The target is a phosphotriesterase-related protein from Chloroflexota, and the binder is a 93-residue minibinder.

Target sequence: MPRVFWNASIDSVATLYKREITTGIEDTNIKAGIIKVANDVGGVTREGEVILRAAARAQKETGVPISTHTWAPDRVGEQQVRIFEDEKVDLNRVYVGHSNDTMDIHYLESLLDKGVWIGLDRYPGGRTVGTPNWKQRTDTAMRLIADGYGKRIMLGHDWSVRLSIDSKEGQTSRSKYNPDGYLFISRQVLPRLKDLGASEEDIQNIMVDNPRRFFEGKN

Starting binder, the first parent sequence: SPDLIFFIRFDPKRDDDGIELDVTIVVVDVDGKVRAIIRLRLRREGDQWVIIDVDVDGDEPFKDISVELPDFDSDDSDDLSDLLSLFFSAFLS

The two are predicted to dock like this:
Amino acid sequence: MPRVFWNASIDSVATLYKREITTGIEDTNIKAGIIKVANDVGGVTREGEVILRAAARAQKETGVPISTHTWAPDRVGEQQVRIFEDEKVDLNRVYVGHSNDTMDIHYLESLLDKGVWIGLDRYPGGRTVGTPNWKQRTDTAMRLIADGYGKRIMLGHDWSVRLSIDSKEGQTSRSKYNPDGYLFISRQVLPRLKDLGASEEDIQNIMVDNPRRFFEGKN
Amino acid sequence: SPDLIFFIRFDPKRDDDGIELDVTIVVVDVDGKVRAIIRLRLRREGDQWVIIDVDVDGDEPFKDISVELPDFDSDDSDDLSDLLSLFFSAFLS
Repeated sequence: MPRVFWNASIDSVATLYKREITTGIEDTNIKAGIIKVANDVGGVTREGEVILRAAARAQKETGVPISTHTWAPDRVGEQQVRIFEDEKVDLNRVYVGHSNDTMDIHYLESLLDKGVWIGLDRYPGGRTVGTPNWKQRTDTAMRLIADGYGKRIMLGHDWSVRLSIDSKEGQTSRSKYNPDGYLFISRQVLPRLKDLGASEEDIQNIMVDNPRRFFEGKN
Repeated sequence: SPDLIFFIRFDPKRDDDGIELDVTIVVVDVDGKVRAIIRLRLRREGDQWVIIDVDVDGDEPFKDISVELPDFDSDDSDDLSDLLSLFFSAFLS
């Protein structure tokens, strides 16, 4: 059950966000707002459910999309999507993030069949015990493409934004574990996808057209 | 953080020397109160996103969020980095 104060505060924030979106980016025609929420290892808790329902209501007020942090190994995305369905969110406005932390094709396709977007956005990965390495994540991406979902998935990086907020000095460091940084997908992942049979159209969709359609609210 | 909602806006800037991106993050808690507003200016420098300016108006819970943005050596995801990847791919690539 939502709190009375919660709904009133969200309506106020949604109103301000609508004005800033319209005013700030009107001459570029880019709709670049997004709501981010998170659920993790413990699944959707009671407090997490309050947050998801508030985000759903904010989404309907503002028209901007929702991106989730999820815990794919335990299929937490199912719990998140069920709450958004109950709140009557258009699932075309929902992105289930961090979904390449699993190789469970049946789970991922069950979400895609409901009309959400799936984020394969934790490249390179492979630092968390029990989660896939970048090659396994890429093979899963290719399986989804081959099964006909290439127009609903996106790739992304799980990488640092340099630098220290309290210090200018941190702007010079790169991790030895990922020397490619934010070029890892273009340098490693895309060549492997092409070797596995991904077309140029598949690459255009997953890298450019899918995220653009998601931000813009198009199918 | 599972107890927060983040309202994020990306505002690309034109620059003769490259791509800059203003990012505004409004942090809202379970009671619907705005806890912080973070304004970042980012520059794309080859294989890195570099913070070139920061303005933070908030309190202690916000400091914890700010510390997490630049340091991701752990299993905790950088929830900004995936969105930067998507936005860059969609509009700036």

Nothing described here was made or tested in a laboratory; the structures and the effects on binding are all computed predictions.

The first step made one edit, F6R, in the binder's first strand. F6R, applied to this binder, was predicted to yield a binder equivalent to the parent sequence, so the parent was kept. F6 had paired with the target's K36 through a backbone-backbone hydrogen bond, and R6 kept that bond. Because the backbone makes it, the bond can survive a change of side chain, which probably explains why so large a swap in character mattered so little.

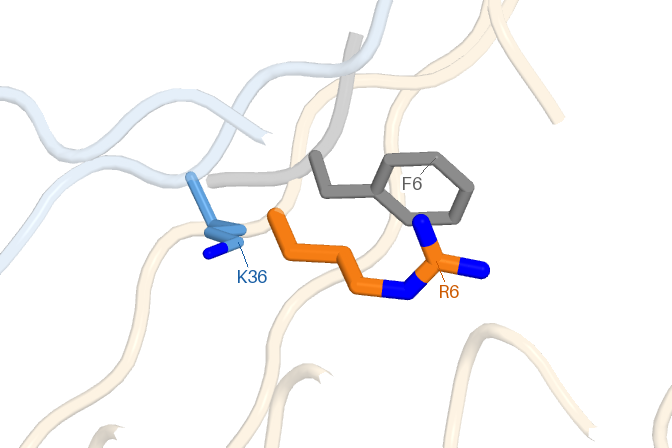
The F6R edit, with the old side chain in gray, the new one in orange and the target's K36 in blue. Throughout, dashed lines are the polar contacts of just the one model drawn; the discussion ignores those that don't recur across predictions.

The second step combined D3S, R44I, D73E and S85A. D3S, R44I, D73E and S85A together: a worse binder, by prediction, and the parent sequence stayed. S3, in the loop before the first strand, packed against the target's E47, which D3 had only grazed. I44 lost a light touch on Y182 and L183, and E73 came only loosely near R127. The clearest loss was in the helix, where S85 had packed on G156 and hydrogen-bonded to H157, both to its backbone and to its side chain. A85 has no hydroxyl to make such bonds, a likely part of the cost, though the four edits were not separated.

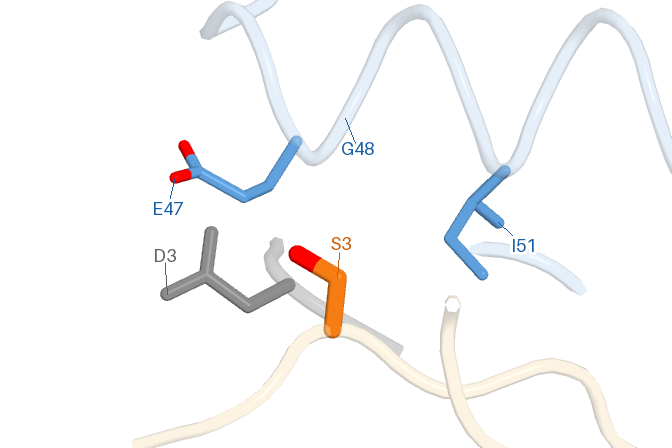
The D3S edit beside the target's E47, G48 and I51.

The third step tested L84M, in the helix. Where L84M was made, this binder's predicted affinity slipped, and the edit was dropped. L84 had touched the target's V161 only lightly, while M84 packed on F215. The whole binder shifted, however, and D47 lost both its backbone pairing with Y182 and its packing on L183. Methionine is as greasy as leucine, so polarity is not the issue; the new contact perhaps did not repay those lost in the shift.

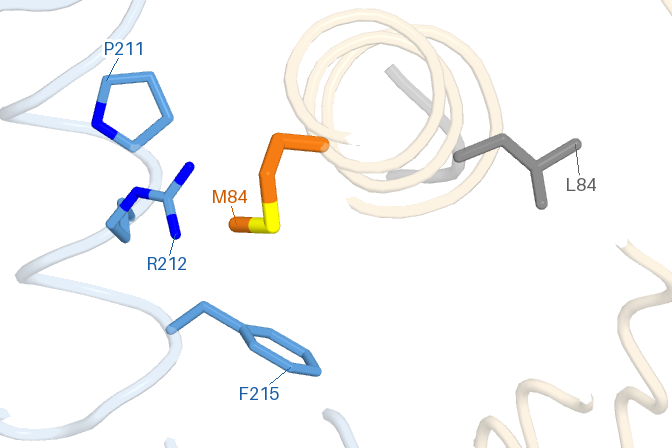
The L84M edit near the target's P211, R212 and F215, with the old binder laid onto the new pose.

The fourth step brought together D31R in a loop and L83R, L86I and F87T in the helix. In the D31R, L83R, L86I, F87T variant, the binder's predicted hold on the target was far weaker, and the parent sequence stood. R31 still made only light contact with the target, near S9 and S12. L83 had packed on I34, L86 on Y95, M154, P211 and F215, and F87 on I30, A32 and F215. After the edits, R83 and I86 had only loose contacts and T87 had none that lasted. The binder also shifted. Putting charged or smaller, more polar side chains where greasy ones had packed probably hurt, but the step cannot say which edit did most.

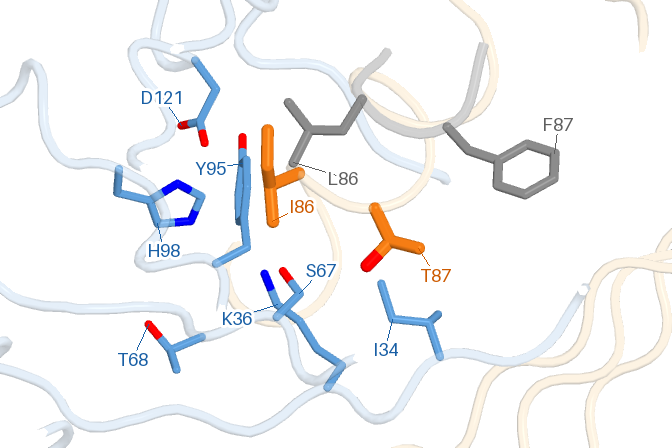
The L86I and F87T edits near the target's I34, K36, S67, T68, Y95, H98 and D121, with the old binder laid onto the new pose.

The fifth step made I5V and F10S in the first strand, and L83V and F91V in the helix. I5V, F10S, L83V and F91V, applied together to this binder, were predicted to yield a much looser binder, and none was kept. Before the edits, I5 packed on the target's V37, I51 and A54, F10 on A32, L83 on I34, and F91 on I30, R212, F215 and E216. The model reached no trustworthy placement for the edited binder, so its new contacts cannot be read. All four replacements are smaller than the originals, and lost bulk is one plausible cause.

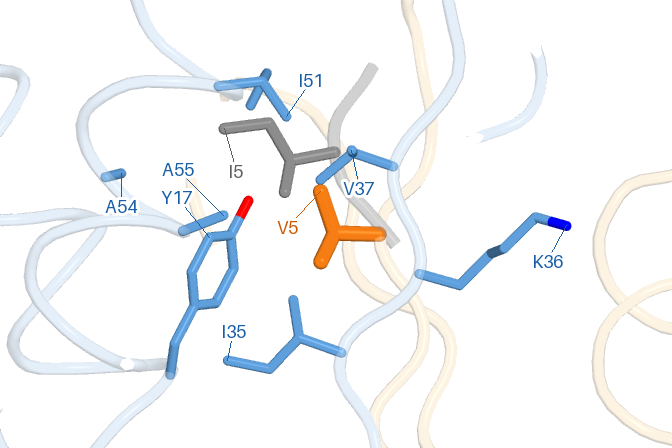
The I5V edit among the target's Y17, I35, K36, V37, I51, A54 and A55.

The sixth step changed one residue, S77V, in the loop just before the helix. S77V: a far worse binder, as predicted, and the parent sequence was unchanged. S77 had hydrogen-bonded to the target's H69, whereas V77 made no lasting contact. The binder moved as well, and D47 and W49 lost their backbone pairings with Y182 and R162. Valine's side chain cannot form a hydrogen bond, so the loss of that polar link may have contributed.

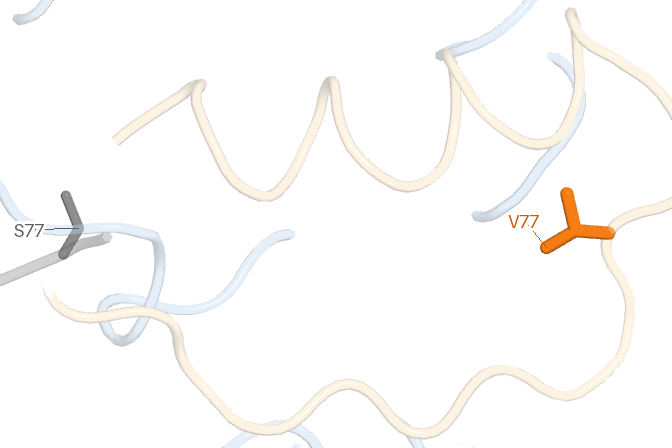
The S77V edit, with the old binder laid onto the new pose and no target residue close enough to be drawn.

The seventh step joined F7E in the first strand, V30I in a loop, and D82N and F91Y in the helix. Where F7E, V30I, D82N and F91Y were made, this binder's predicted affinity slipped a long way, and all four were set aside. F7 had packed on the target's V13, Y17, I35 and A58; E7 kept only Y17 and added I21. I30 held I51 and gained E47. N82 kept its packing on D121 and its backbone pairing with H157, but lost the salt bridge with K36. Y91 kept every contact of F91 and added a hydrogen bond to E216. A charged side chain in F7's greasy setting is a likely problem, as is the lost salt bridge, but their shares are unknown.

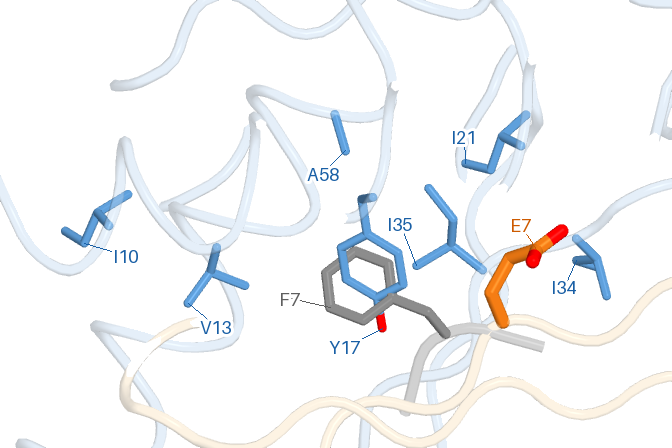
The F7E edit among the target's I10, V13, Y17, I21, I34, I35 and A58.

The eighth step placed a side chain in a loop with G32V. In the G32V variant, the binder's predicted hold on the target was weaker, so G32 remained. The glycine had only brushed the target's W6 and S9, while V32 packed on S9, I10 and V13. Elsewhere, D78 lost its backbone hydrogen bond to D158, and S81 exchanged its bond to the backbone of H157 for one to Y182. The local contact improved, and the contacts do not explain why the distant ones changed.

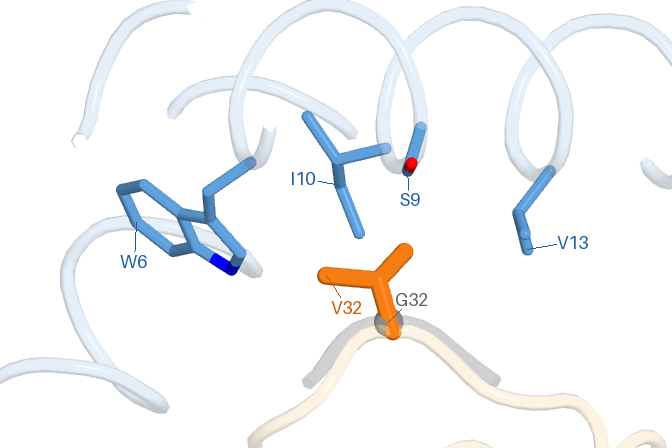
The G32V edit beside the target's W6, S9, I10 and V13.

The ninth step combined F6Q in the first strand, Q48E in the fourth, and S77K and D78V in the loop before the helix. F6Q, Q48E, S77K and D78V, applied together, were predicted to yield a looser binder, and the parent sequence was retained. Q6 kept the backbone pairing with the target's K36 and also packed on it. By contrast, E48 lost Q48's packing on R162, K77 lost the hydrogen bond to H69, and V78 lost a backbone hydrogen bond to D158. The binder also settled in a different pose. Three lost contacts against one gained fits the result, but no single edit can be blamed.

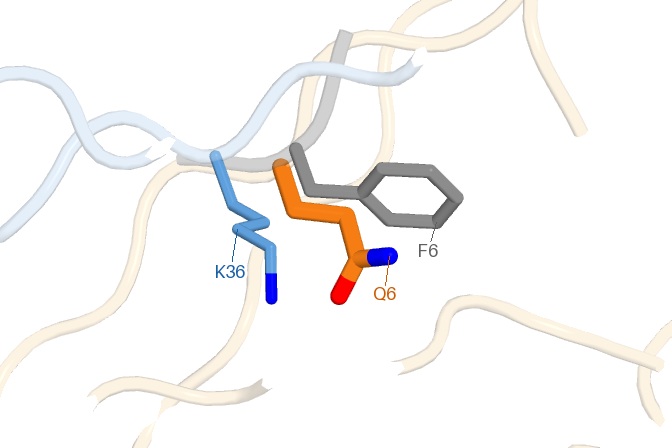
The F6Q edit beside the target's K36.

The tenth step tried D31W, in the same loop as G32. D31W: a worse binder, according to the prediction, and D31 was kept. The aspartate had only grazed the target's W6 and S9, while W31 packed on M1 and F5. The binder shifted, and D47 and D78 lost backbone hydrogen bonds to Y182 and D158. Tryptophan is far bulkier than aspartate, and making room for it may have disturbed those contacts.

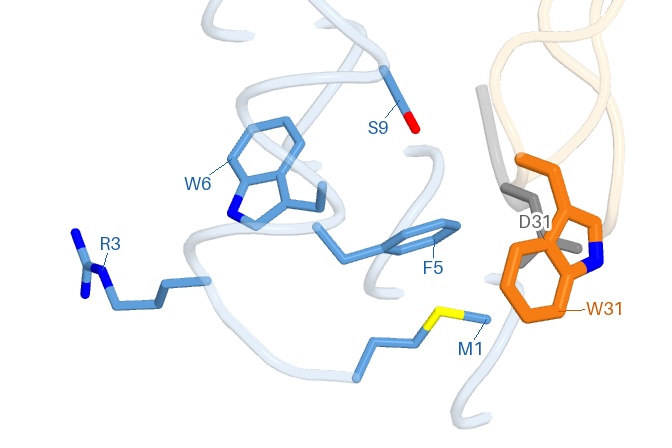
The D31W edit near the target's M1, R3, F5, W6 and S9.

The eleventh step combined I5M in the first strand, D57E in the fourth, D79L in the loop before the helix, and S89N in the helix. Where I5M, D57E, D79L and S89N were made, this binder's predicted affinity climbed, and all four were carried into a new parent sequence. M5 kept I5's packing on the target's V37, I51 and A54 and added I35 and A55. E57, like D57, had no lasting contact. L79 gave up a salt bridge with K36 and hydrogen bonds to H69 and H98, but packed on K36 and bonded to it through its backbone. N89 packed on M207, where S89 had hydrogen-bonded to its backbone. Methionine's longer greasy side chain suits the surroundings of position 5, a possible source of the gain, though the edits were not tested apart.

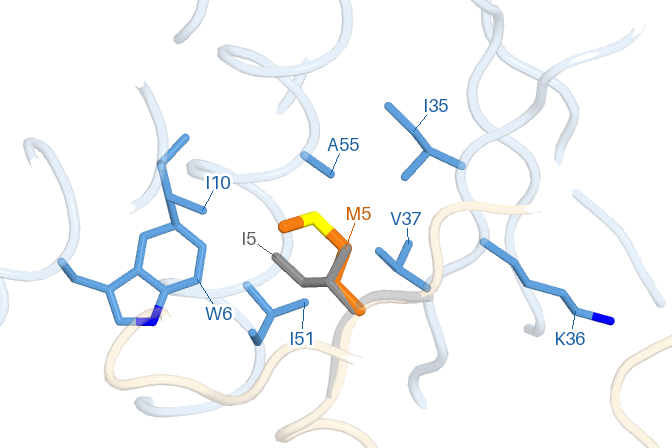
The I5M edit among the target's W6, I10, I35, K36, V37, I51 and A55.

The twelfth step returned to the helix with F91Y alone, on the new parent. In the F91Y variant, the binder's predicted hold on the target was unchanged, and F91 was kept. Y91 packed on the target's I30, R212, F215 and E216 just as F91 had, and added a hydrogen bond to E216. Meanwhile, L86 lost its packing on P211. Tyrosine keeps the aromatic ring, which probably explains why the swap was tolerated.

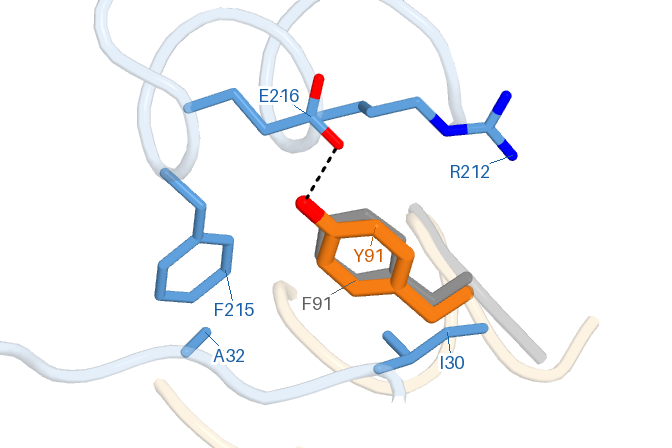
The F91Y edit among the target's I30, A32, R212, F215 and E216.

The thirteenth step tested L83R by itself. L83R, applied to this binder, was predicted to yield a much looser binder, and the parent sequence stayed in place. L83 had packed on the target's I34; R83 had only a slight contact with V208. The binder shifted, and I8 lost its backbone hydrogen bond to Y17. A positive charge is a poor replacement for a greasy side chain resting on isoleucine, the likeliest reason for the drop.

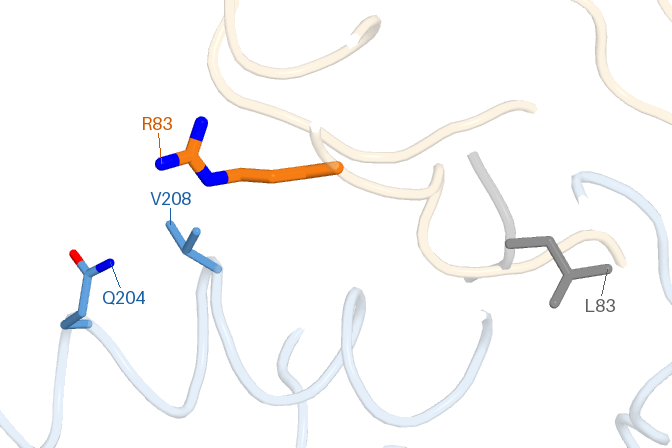
The L83R edit near the target's Q204 and V208, with the old binder laid onto the new pose.

The fourteenth step made E68W, in the loop after the fourth strand. E68W: a better binder, by prediction, and W68 joined the parent sequence. E68 had only skimmed the target's L163, and W68 made no steady contact at all. Nearby, L69 gained a backbone hydrogen bond to R162, I51 gained one to S164, and F72 packed on R127, while W49 lost V161 and L79 lost its packing on K36. Since the tryptophan itself holds nothing on the target, the contacts do not directly explain the gain.

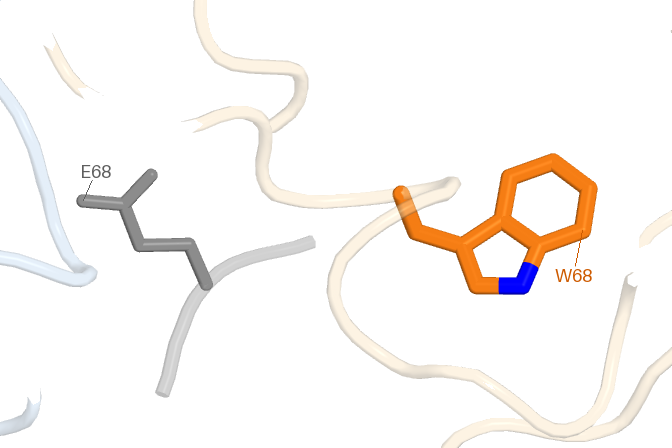
The E68W edit, with the old binder laid onto the new pose and no target residue close enough to be drawn.

The fifteenth step came back to position 84 with L84Y. Where L84Y was made, this binder's predicted affinity slipped, and L84 was kept. Y84 held L84's packing on the target's V161 and added Y182. Around it, W49 and I51 gained backbone pairings with R162, but I51 lost its bond to S164, and L69 lost both its bond to R162 and its packing there. The bulkier tyrosine may have disturbed its neighbors, though the contacts gained and lost do not settle the matter.

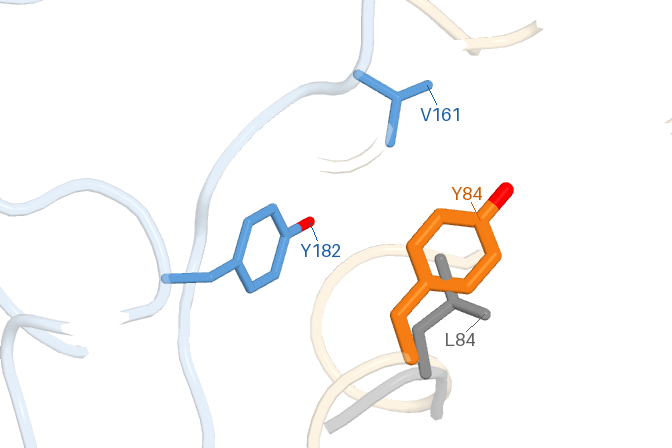
The L84Y edit beside the target's V161 and Y182.

The best predicted design was therefore the parent sequence left by the fourteenth step, which carries I5M, D57E, E68W, D79L and S89N and was predicted to bind better than the starting binder.

Final binder: SPDLMFFIRFDPKRDDDGIELDVTIVVVDVDGKVRAIIRLRLRREGDQWVIIDVDVEGDEPFKDISVWLPDFDSDDSDLLSDLLSLFFNAFLS

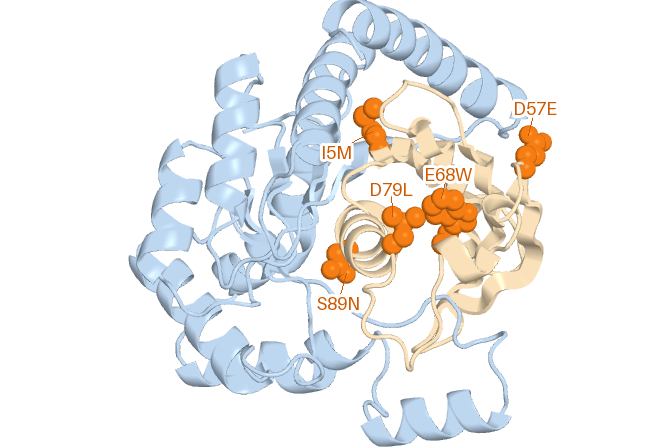
The whole final complex, with the target in pale blue, the binder in pale orange and the side chains that differ from the start as orange spheres.

For this target, the predictions favor a binder that lays a strand along the target's A32 to K36 and covers the neighboring surface with a greasy helix face. In the strand, positions 6, 8 and 10 pair through their backbones. Position 6 tolerated arginine; glutamine there was tried only within a losing group. Positions 5 and 7 call for sizeable greasy side chains: methionine at 5 came with a gain, while valine at 5 and glutamate at 7 appeared in groups that lost heavily.

In the helix, position 83 needs a greasy side chain, and leucine is the best supported: arginine failed badly there alone. Leucine also did best at 84, where methionine and tyrosine each lost. Leucine at 86 and phenylalanine at 87 pack well and are worth keeping, though their replacements were tested only in a group. Position 91 wants an aromatic ring, and phenylalanine and tyrosine served equally.

Polar contacts matter too. Serine at 77 is strongly favored over valine. Serine at 85 and aspartate at 82, which pairs with the target's K36, look worth keeping, with less certainty because their replacements came in groups. Tryptophan at 68 helped for reasons the contacts leave open, and the separate worth of the edits at 57, 79 and 89 is unknown.

What to avoid is charge on the greasy faces, and added bulk at positions 31 and 32, where new local contacts came with weaker predicted binding. A new contact is worth having only if the rest of the interface stays in place.